Substitutions in a minibinder against PRTRC system protein E

The target is PRTRC system protein E from a Candidatus Competibacteraceae bacterium.

Target sequence: MSLLRDLAACLGVGERLRLELHVEDEDAGVLTLLAQPLLPAAPAGQDADAQRLRAALAHPVCLRGTPEQLDAEGSATLQRYAEQRRALHTAATELAALDTAIQQAQQTVREKRQKATAAPPKPATDPPAPTPAPTDNPDSLF

Starting binder sequence: DSSLADFFIEIDEEEGTIYIRVRLGDKIIEITLPLRGLSPKQRRRAIFYLKREAREAVEEARRQ

Predicted structure:
Amino acid sequence: MSLLRDLAACLGVGERLRLELHVEDEDAGVLTLLAQPLLPAAPAGQDADAQRLRAALAHPVCLRGTPEQLDAEGSATLQRYAEQRRALHTAATELAALDTAIQQAQQTVREKRQKATAAPPKPATDPPAPTPAPTDNPDSLF
Amino acid sequence: DSSLADFFIEIDEEEGTIYIRVRLGDKIIEITLPLRGLSPKQRRRAIFYLKREAREAVEEARRQ
């Protein structure tokens, strides 16, 4: 039987899986199988939501039972785990794409605003228009 | 050859742990078998079983 094949189905591209097998009871044959995903290095500059999704992707699955119990229920558990991980991978990819699109849109808006403010009418930085009040200055006789 | 479907066995003497690394196409499974709590006979059986499972999985991955 292909337990390793079921485990491989849990992995996305570039991921590895650490599998620990422990004998829990010296007589009863109860086993614990702990499968820990090992993710590739995180990209620089991930925001907090991306980091949370990445942490969820690193969550292990643990199976416990006799070999018969593991054979009977292990594949279904691993299939549900794989489905959950697949959904998390999709969400993480969509979040990264959204963040990129937002940053590009913000940069474009910032550049358009800089153009608009670079040619302002300068009323805020220029002194007020000279008042015509110096029209009284004809008194300068002279 | 060793960069494709294959497997390695490595023993960490300080930890008393067997590592088996199985490459299945673009996926890697690292198997850790702690030797604590296993008799030498159980240990040999587990390693032999895991080697056979790894070989079967490798052969299937190569066909796909």

All structures and binding outcomes here come from computed models of the interface, not from measurement.

Mutant 1. Changing glutamate 59 to alanine in the binder's helix is predicted to leave binding about the same. Neither this mutant nor the starting design docks in a reliable orientation, so no contacts can be assigned. The starting design remains the reference, the best design so far and the parent of the next mutant.

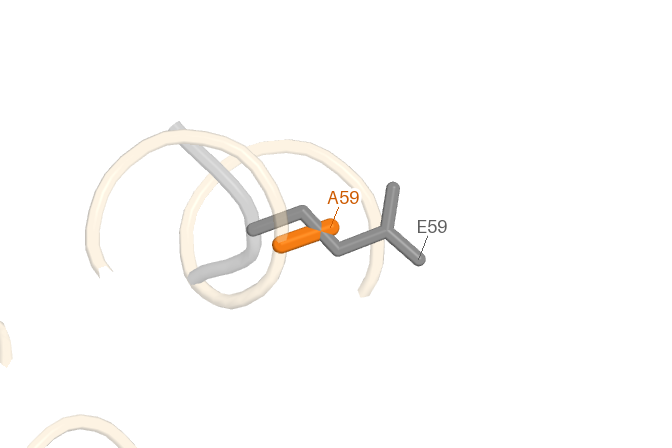
Glutamate 59 to alanine, with the old binder overlaid on the new pose and no target residue near enough to draw; close-ups show old side chains in gray, new ones in orange and target residues in blue. Only one of the repeated predictions is pictured each time, with dashes for its possible hydrogen bonds; the text goes by what most predictions agree on, which may be fewer bonds.

Mutant 2. Isoleucine 31 to glutamate, in the binder's third strand, is predicted to impair binding. The placement of the binder is uncertain both before and after. Trading a hydrophobic side chain for a charged one may be the cost, but no contacts confirm this. Ile31 stays.

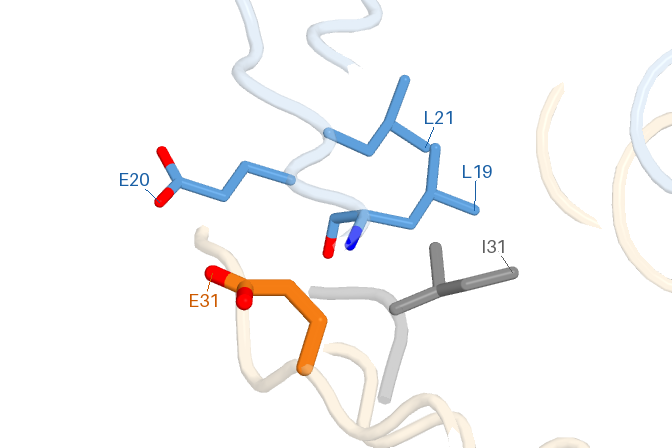
Isoleucine 31 to glutamate beside target Leu19, Glu20 and Leu21, with the old binder overlaid on the new pose.

Mutant 3. The helix substitution glutamate 60 to arginine is predicted to destabilize the complex. It reverses a charge, but with neither design reliably docked, the loss cannot be traced to a particular partner. The reference keeps Glu60.

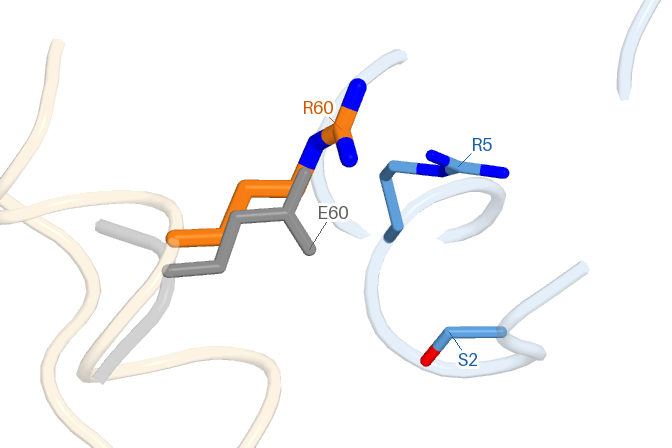
Glutamate 60 to arginine, with target Ser2 and Arg5.

Mutant 4. Glutamate 56 to lysine, also in the helix, is predicted to improve binding greatly. The binder now settles into a credible pose, with Lys56 resting against target Ser2. That modest contact hardly explains so large a gain; removing a negative charge from a helix that faces target Asp71 may contribute. This mutant becomes the reference.

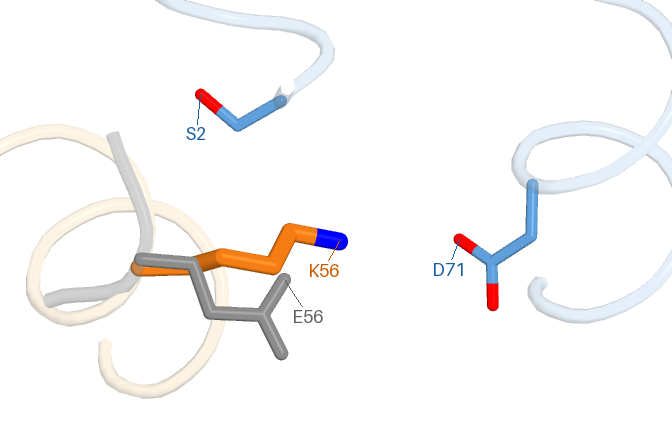
Glutamate 56 to lysine near target Ser2 and Asp71, with the old binder overlaid on the new pose.

Mutant 5. Replacing isoleucine 29 with methionine in the third strand is predicted to impair binding. Ile29 lies against target Leu4, Ala8 and Leu17, and methionine keeps these partners while also reaching Leu19. The extra reach brings no benefit, perhaps because a flexible chain is more costly to hold in place than a compact, branched one. Ile29 is retained.

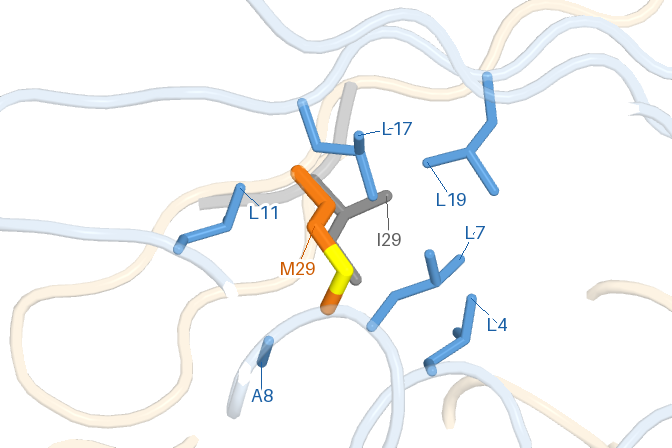
Isoleucine 29 to methionine among target Leu4, Ala8, Leu17 and Leu19.

Mutant 6. Arginine 52 to glutamate is predicted to destabilize the complex severely. From the binder's helix, Arg52 forms a salt bridge with target Asp71. Glutamate cannot make that bridge and would probably repel the aspartate, and the mutant no longer has a well-defined pose. The substitution is discarded.

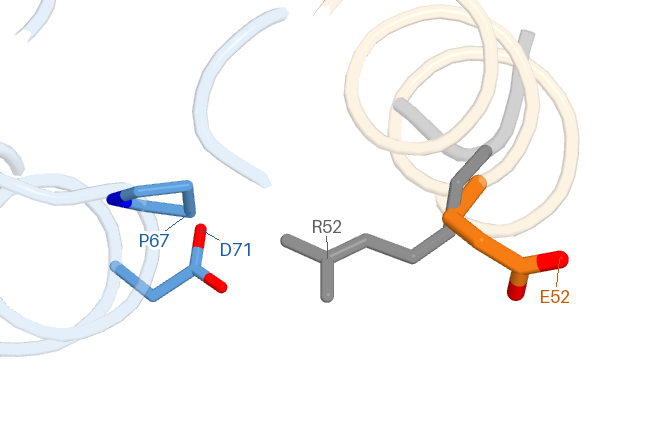
Arginine 52 to glutamate, with target Pro67 and Asp71.

Mutant 7. At the next helix position, glutamate 53 to leucine is predicted to improve binding. The glutamate touches target Leu4 but sits close to the like charge of Asp71. Leucine removes that pairing and packs against both Leu3 and Leu4, while binder Tyr49 gains contact with target Leu70. Relief of repulsion and a better hydrophobic match probably both help. Leu53 joins Lys56 in the new reference.

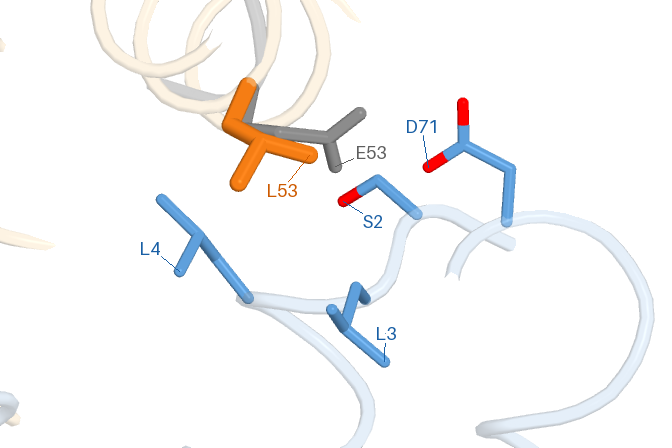
Glutamate 53 to leucine near target Leu3, Leu4 and Asp71.

Mutant 8. Lysine 27 to leucine, in the third strand, is predicted to impair binding sharply. Lys27 lies along target Ala8 and Leu11 and donates a hydrogen bond to the Leu11 backbone. Leucine preserves the packing but cannot supply the bond. Binder Glu60 gains a backbone hydrogen bond to target Arg5, but binder Leu24 loses Arg5, and binder Ile29 loses target Leu4 and Ala8. The lysine's amino group thus seems to anchor this end of the interface, and it is kept.

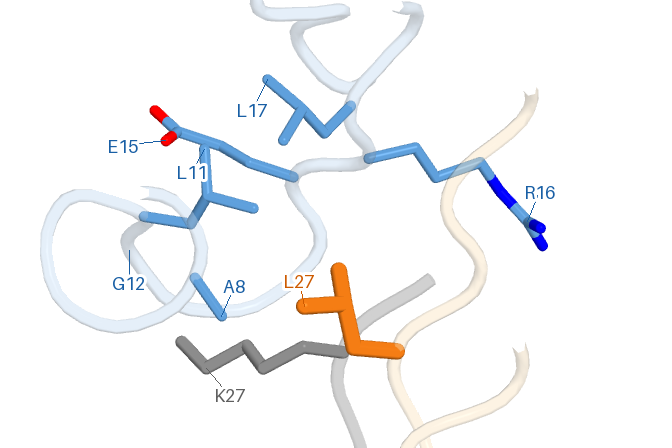
Lysine 27 to leucine beside target Ala8, Leu11 and Gly12.

Mutant 9. In the binder's second strand, valine 22 to glutamate is predicted to destabilize the complex greatly. Val22 rests on target Leu4, whereas the mutant cannot be placed with confidence. A carboxylate here would likely have to shed water with no polar partner in return. The reference is unchanged.

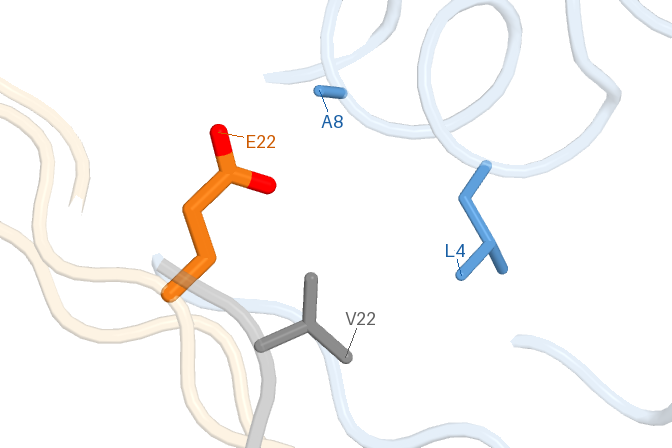
Valine 22 to glutamate near target Leu4 and Ala8, with the mutant overlaid on the earlier design's pose.

Mutant 10. Tyrosine 49 to aspartate is predicted to impair binding severely. The tyrosine extends from the binder's helix to cover target Leu31, Pro67 and Leu70. With aspartate the docking becomes uncertain, presumably because a short, charged side chain cannot replace an aromatic ring on this nonpolar patch. Tyr49 stays.

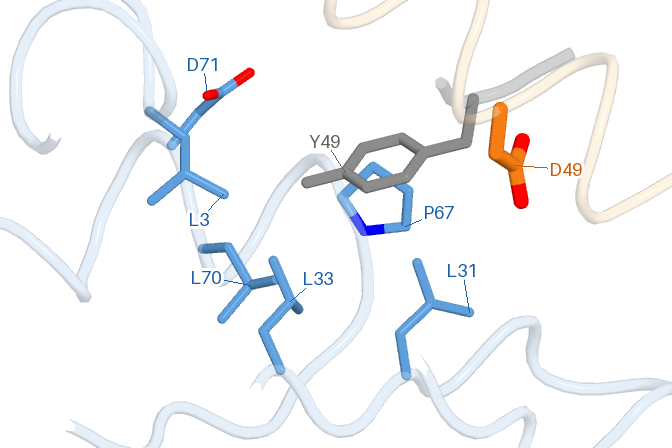
Tyrosine 49 to aspartate, with target Leu31, Pro67 and Leu70.

Mutant 11. The loop substitution leucine 38 to tyrosine is predicted to destabilize the complex greatly. Leu38 contacts target Val23. Tyrosine keeps that contact, adds His22 and hydrogen-bonds to the Val23 backbone. Binder Pro34 also meets target His22, and binder Ser39 bonds to target Glu26. These gains do not explain the loss, although the larger ring may strain the loop. The mutant is set aside.

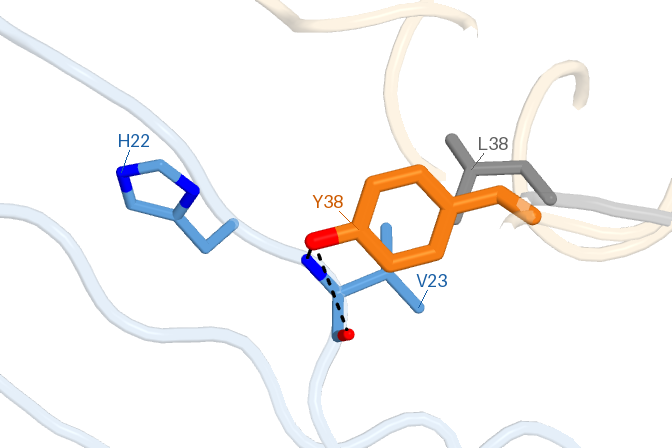
Leucine 38 to tyrosine beside target His22 and Val23.

Mutant 12. Shortening leucine 53 to alanine in the helix is predicted to impair binding sharply. Alanine still touches target Leu4 but no longer reaches Leu3, and binder Val22 loses its own contact with Leu4. Since alanine is also uncharged, the result suggests that this position needs hydrophobic bulk as well as the absence of the original acid. Leu53 is retained.

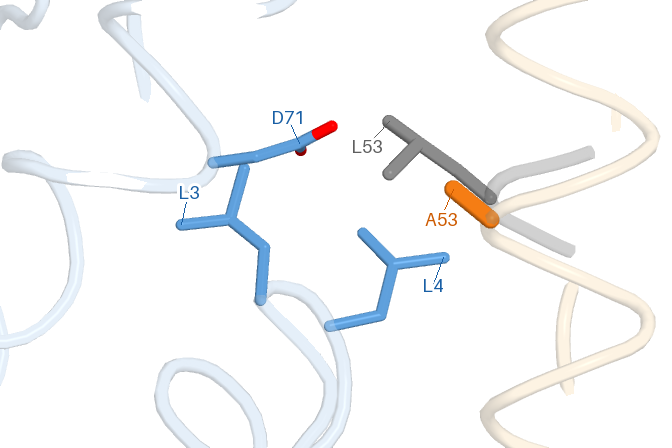
Leucine 53 to alanine, with target Leu3, Leu4 and Asp71.

Mutant 13. Isoleucine 31 to valine is predicted to impair binding. In the reference, this third-strand residue spans target Leu4 and Leu19; the shorter valine reaches only Leu19. A new hydrogen bond from binder Arg45 to the backbone of target Glu26 does not compensate. Together with the earlier glutamate, this points to a need for a sufficiently large nonpolar side chain, and Ile31 stays.

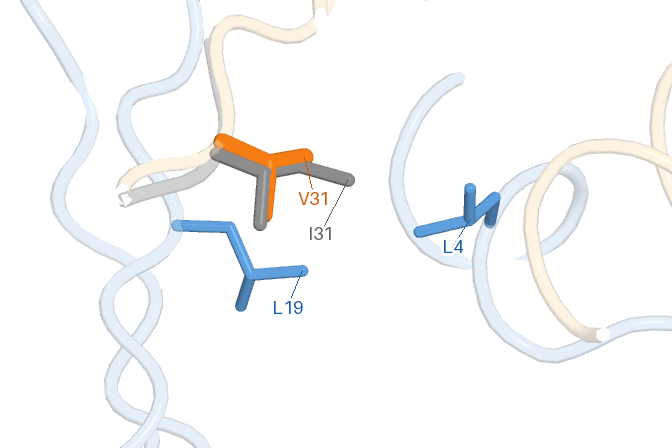
Isoleucine 31 to valine near target Leu4 and Leu19.

Mutant 14. Near the start of the binder's helix, glutamine 42 to lysine is predicted to destabilize the complex. Gln42 lies against target Val23. Lysine touches both Val23 and Glu26, yet forms no salt bridge with the glutamate. The contacts give no clear cause for the loss, and the reference keeps Gln42.

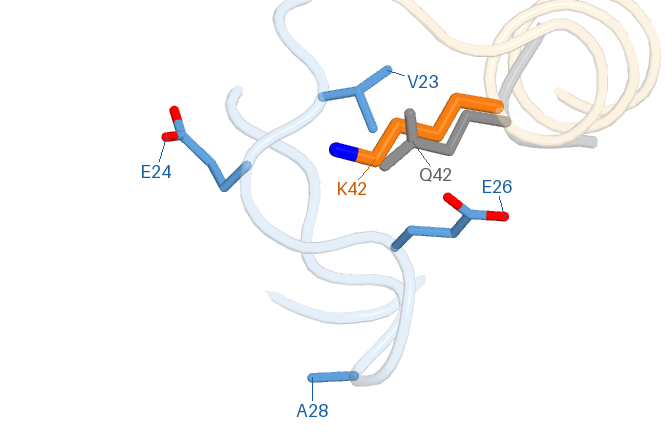
Glutamine 42 to lysine, with target Val23, Glu24 and Glu26.

Mutant 15. Alanine 61 to valine, near the end of the helix, is predicted to stabilize the complex. Alanine only grazes target Arg5, whereas valine packs against it, and binder Leu24 gains contact with target Leu4. The added methyl groups probably fill space along the nonpolar stem of the arginine. The reference now carries Leu53, Lys56 and Val61.

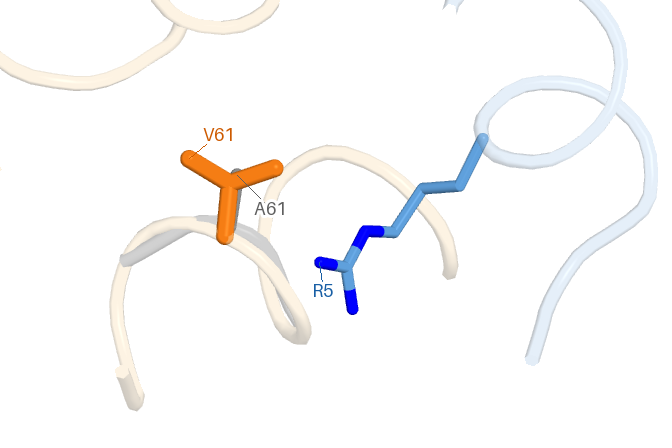
Alanine 61 to valine beside target Arg5.

Mutant 16. Isoleucine 29 to methionine, now in the Val61 background, is predicted to impair binding once more. Methionine again adds target Leu19 to the contacts with Leu4, Ala8 and Leu17, and binder Thr32 gains a hydrogen bond to the Leu19 backbone. The repeated result suggests that shape matters more than reach at this strand position. Ile29 stays.

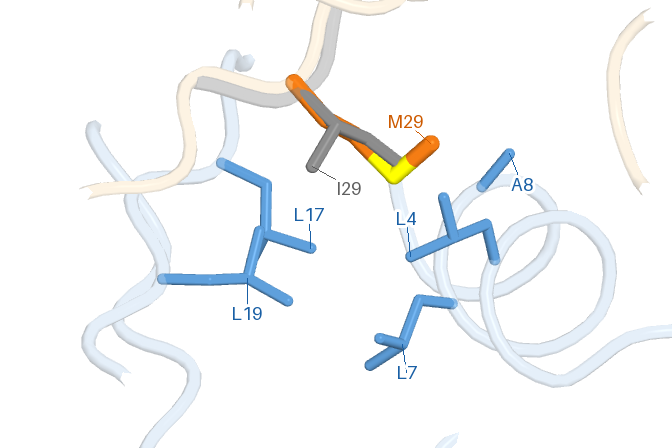
Isoleucine 29 to methionine, with target Leu4, Ala8, Leu17 and Leu19.

Mutant 17. In the same background, leucine 38 to tyrosine is predicted to destabilize the complex, though less severely than before. The tyrosine keeps the loop's packing on target Val23 and bonds to its backbone, while binder Pro34 gains target His22. Again the added contacts leave the loss unexplained, and leucine is kept.

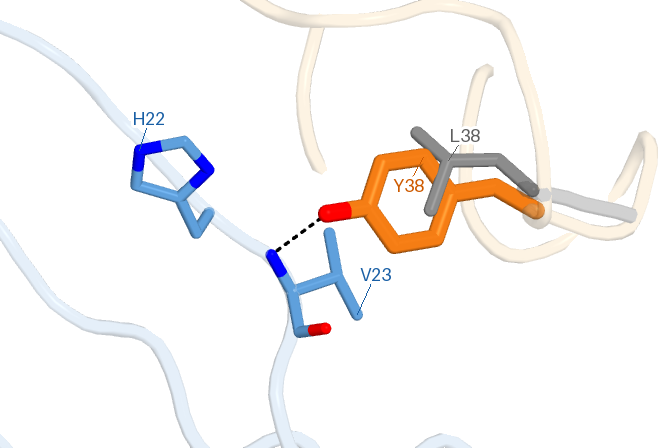
Leucine 38 to tyrosine, with target His22 and Val23.

Mutant 18. Arginine 45 to glutamate in the helix is predicted to have little effect on binding. In the current reference, Arg45 hydrogen-bonds to the backbone of target Glu26, while glutamate makes no lasting contact. The bond therefore seems to be worth little, perhaps because water can readily replace it. With no gain, the reference stands.

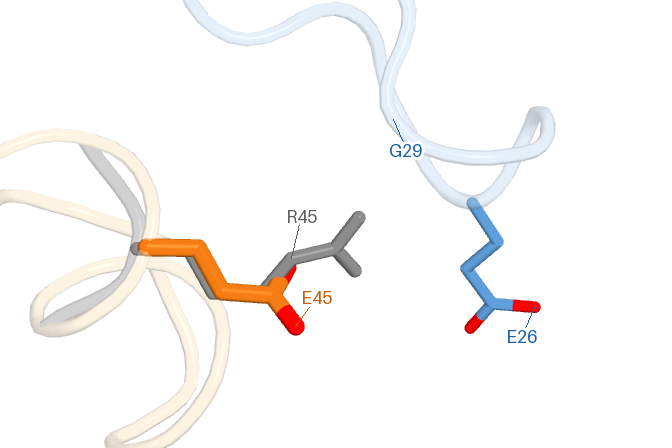
Arginine 45 to glutamate near target Glu26 and Gly29.

Mutant 19. Glutamate 59 to alanine, this time in a well-docked binder, is predicted to leave the stability of the complex essentially unchanged. Neither side chain keeps any contact with the target, which suggests that this helix position lies outside the interface. The substitution is not carried forward.

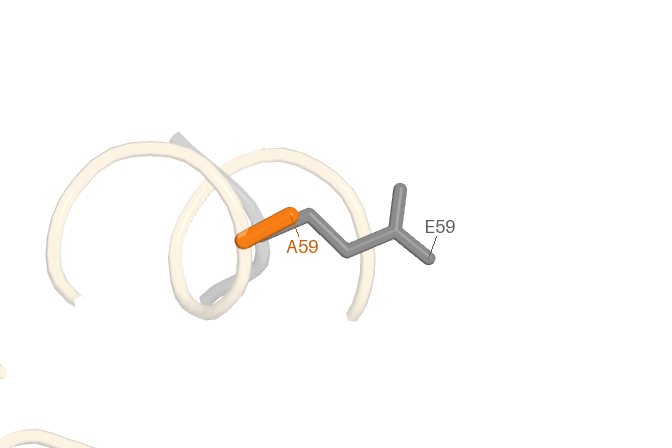
Glutamate 59 to alanine, with no target residue near enough to draw.

The best design overall is mutant 15, which combines glutamate 53 to leucine, glutamate 56 to lysine and alanine 61 to valine. It has a confidently modelled interface and is predicted to bind far better than the starting design.

Final binder sequence: DSSLADFFIEIDEEEGTIYIRVRLGDKIIEITLPLRGLSPKQRRRAIFYLKRLARKAVEEVRRQ

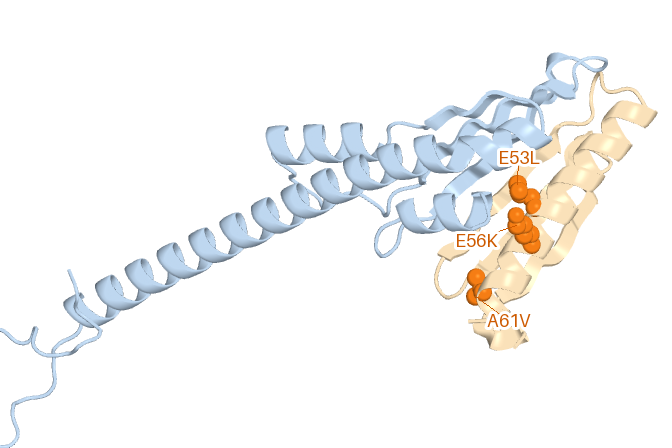
The final complex, with the target in pale blue, the binder in pale orange and the side chains that differ from the start as orange spheres.

The predictions favor a binder that pairs with the target's edge strand and covers the hydrophobic surface beside it. Binder Ile28, Glu30 and Thr32 make backbone hydrogen bonds to target Leu17, Leu19 and Leu21. Binder Val22, Leu24, Ile29, Leu53 and Ala57 surround target Leu4, while Ile31 covers target Leu19, and Leu33 and Leu50 cover Leu21. Among the side chains compared, the models prefer isoleucine at binder positions 29 and 31, leucine at 38 and 53, valine at 22 and 61, and tyrosine at 49, over target Leu31, Pro67 and Leu70.

Around this core, the predictions favor specific polar side chains: Lys27 for the backbone of target Leu11 and Gly12, Arg52 for Asp71, Lys56 beside Ser2, and a neutral Gln42 by Val23. Binder Glu60 bridges to target Arg5, and Glu30 to Arg16, although position 30 is untested. Positions 45 and 59 tolerate the changes tried. The models disfavor acids on the hydrophobic face or at 52, 53 and 56, arginine at 60, smaller side chains at 31 and 53, and loss of the hydrogen-bond donor at 27. They also disfavor methionine at 29 and tyrosine at 38, where additional contacts come with weaker predicted binding.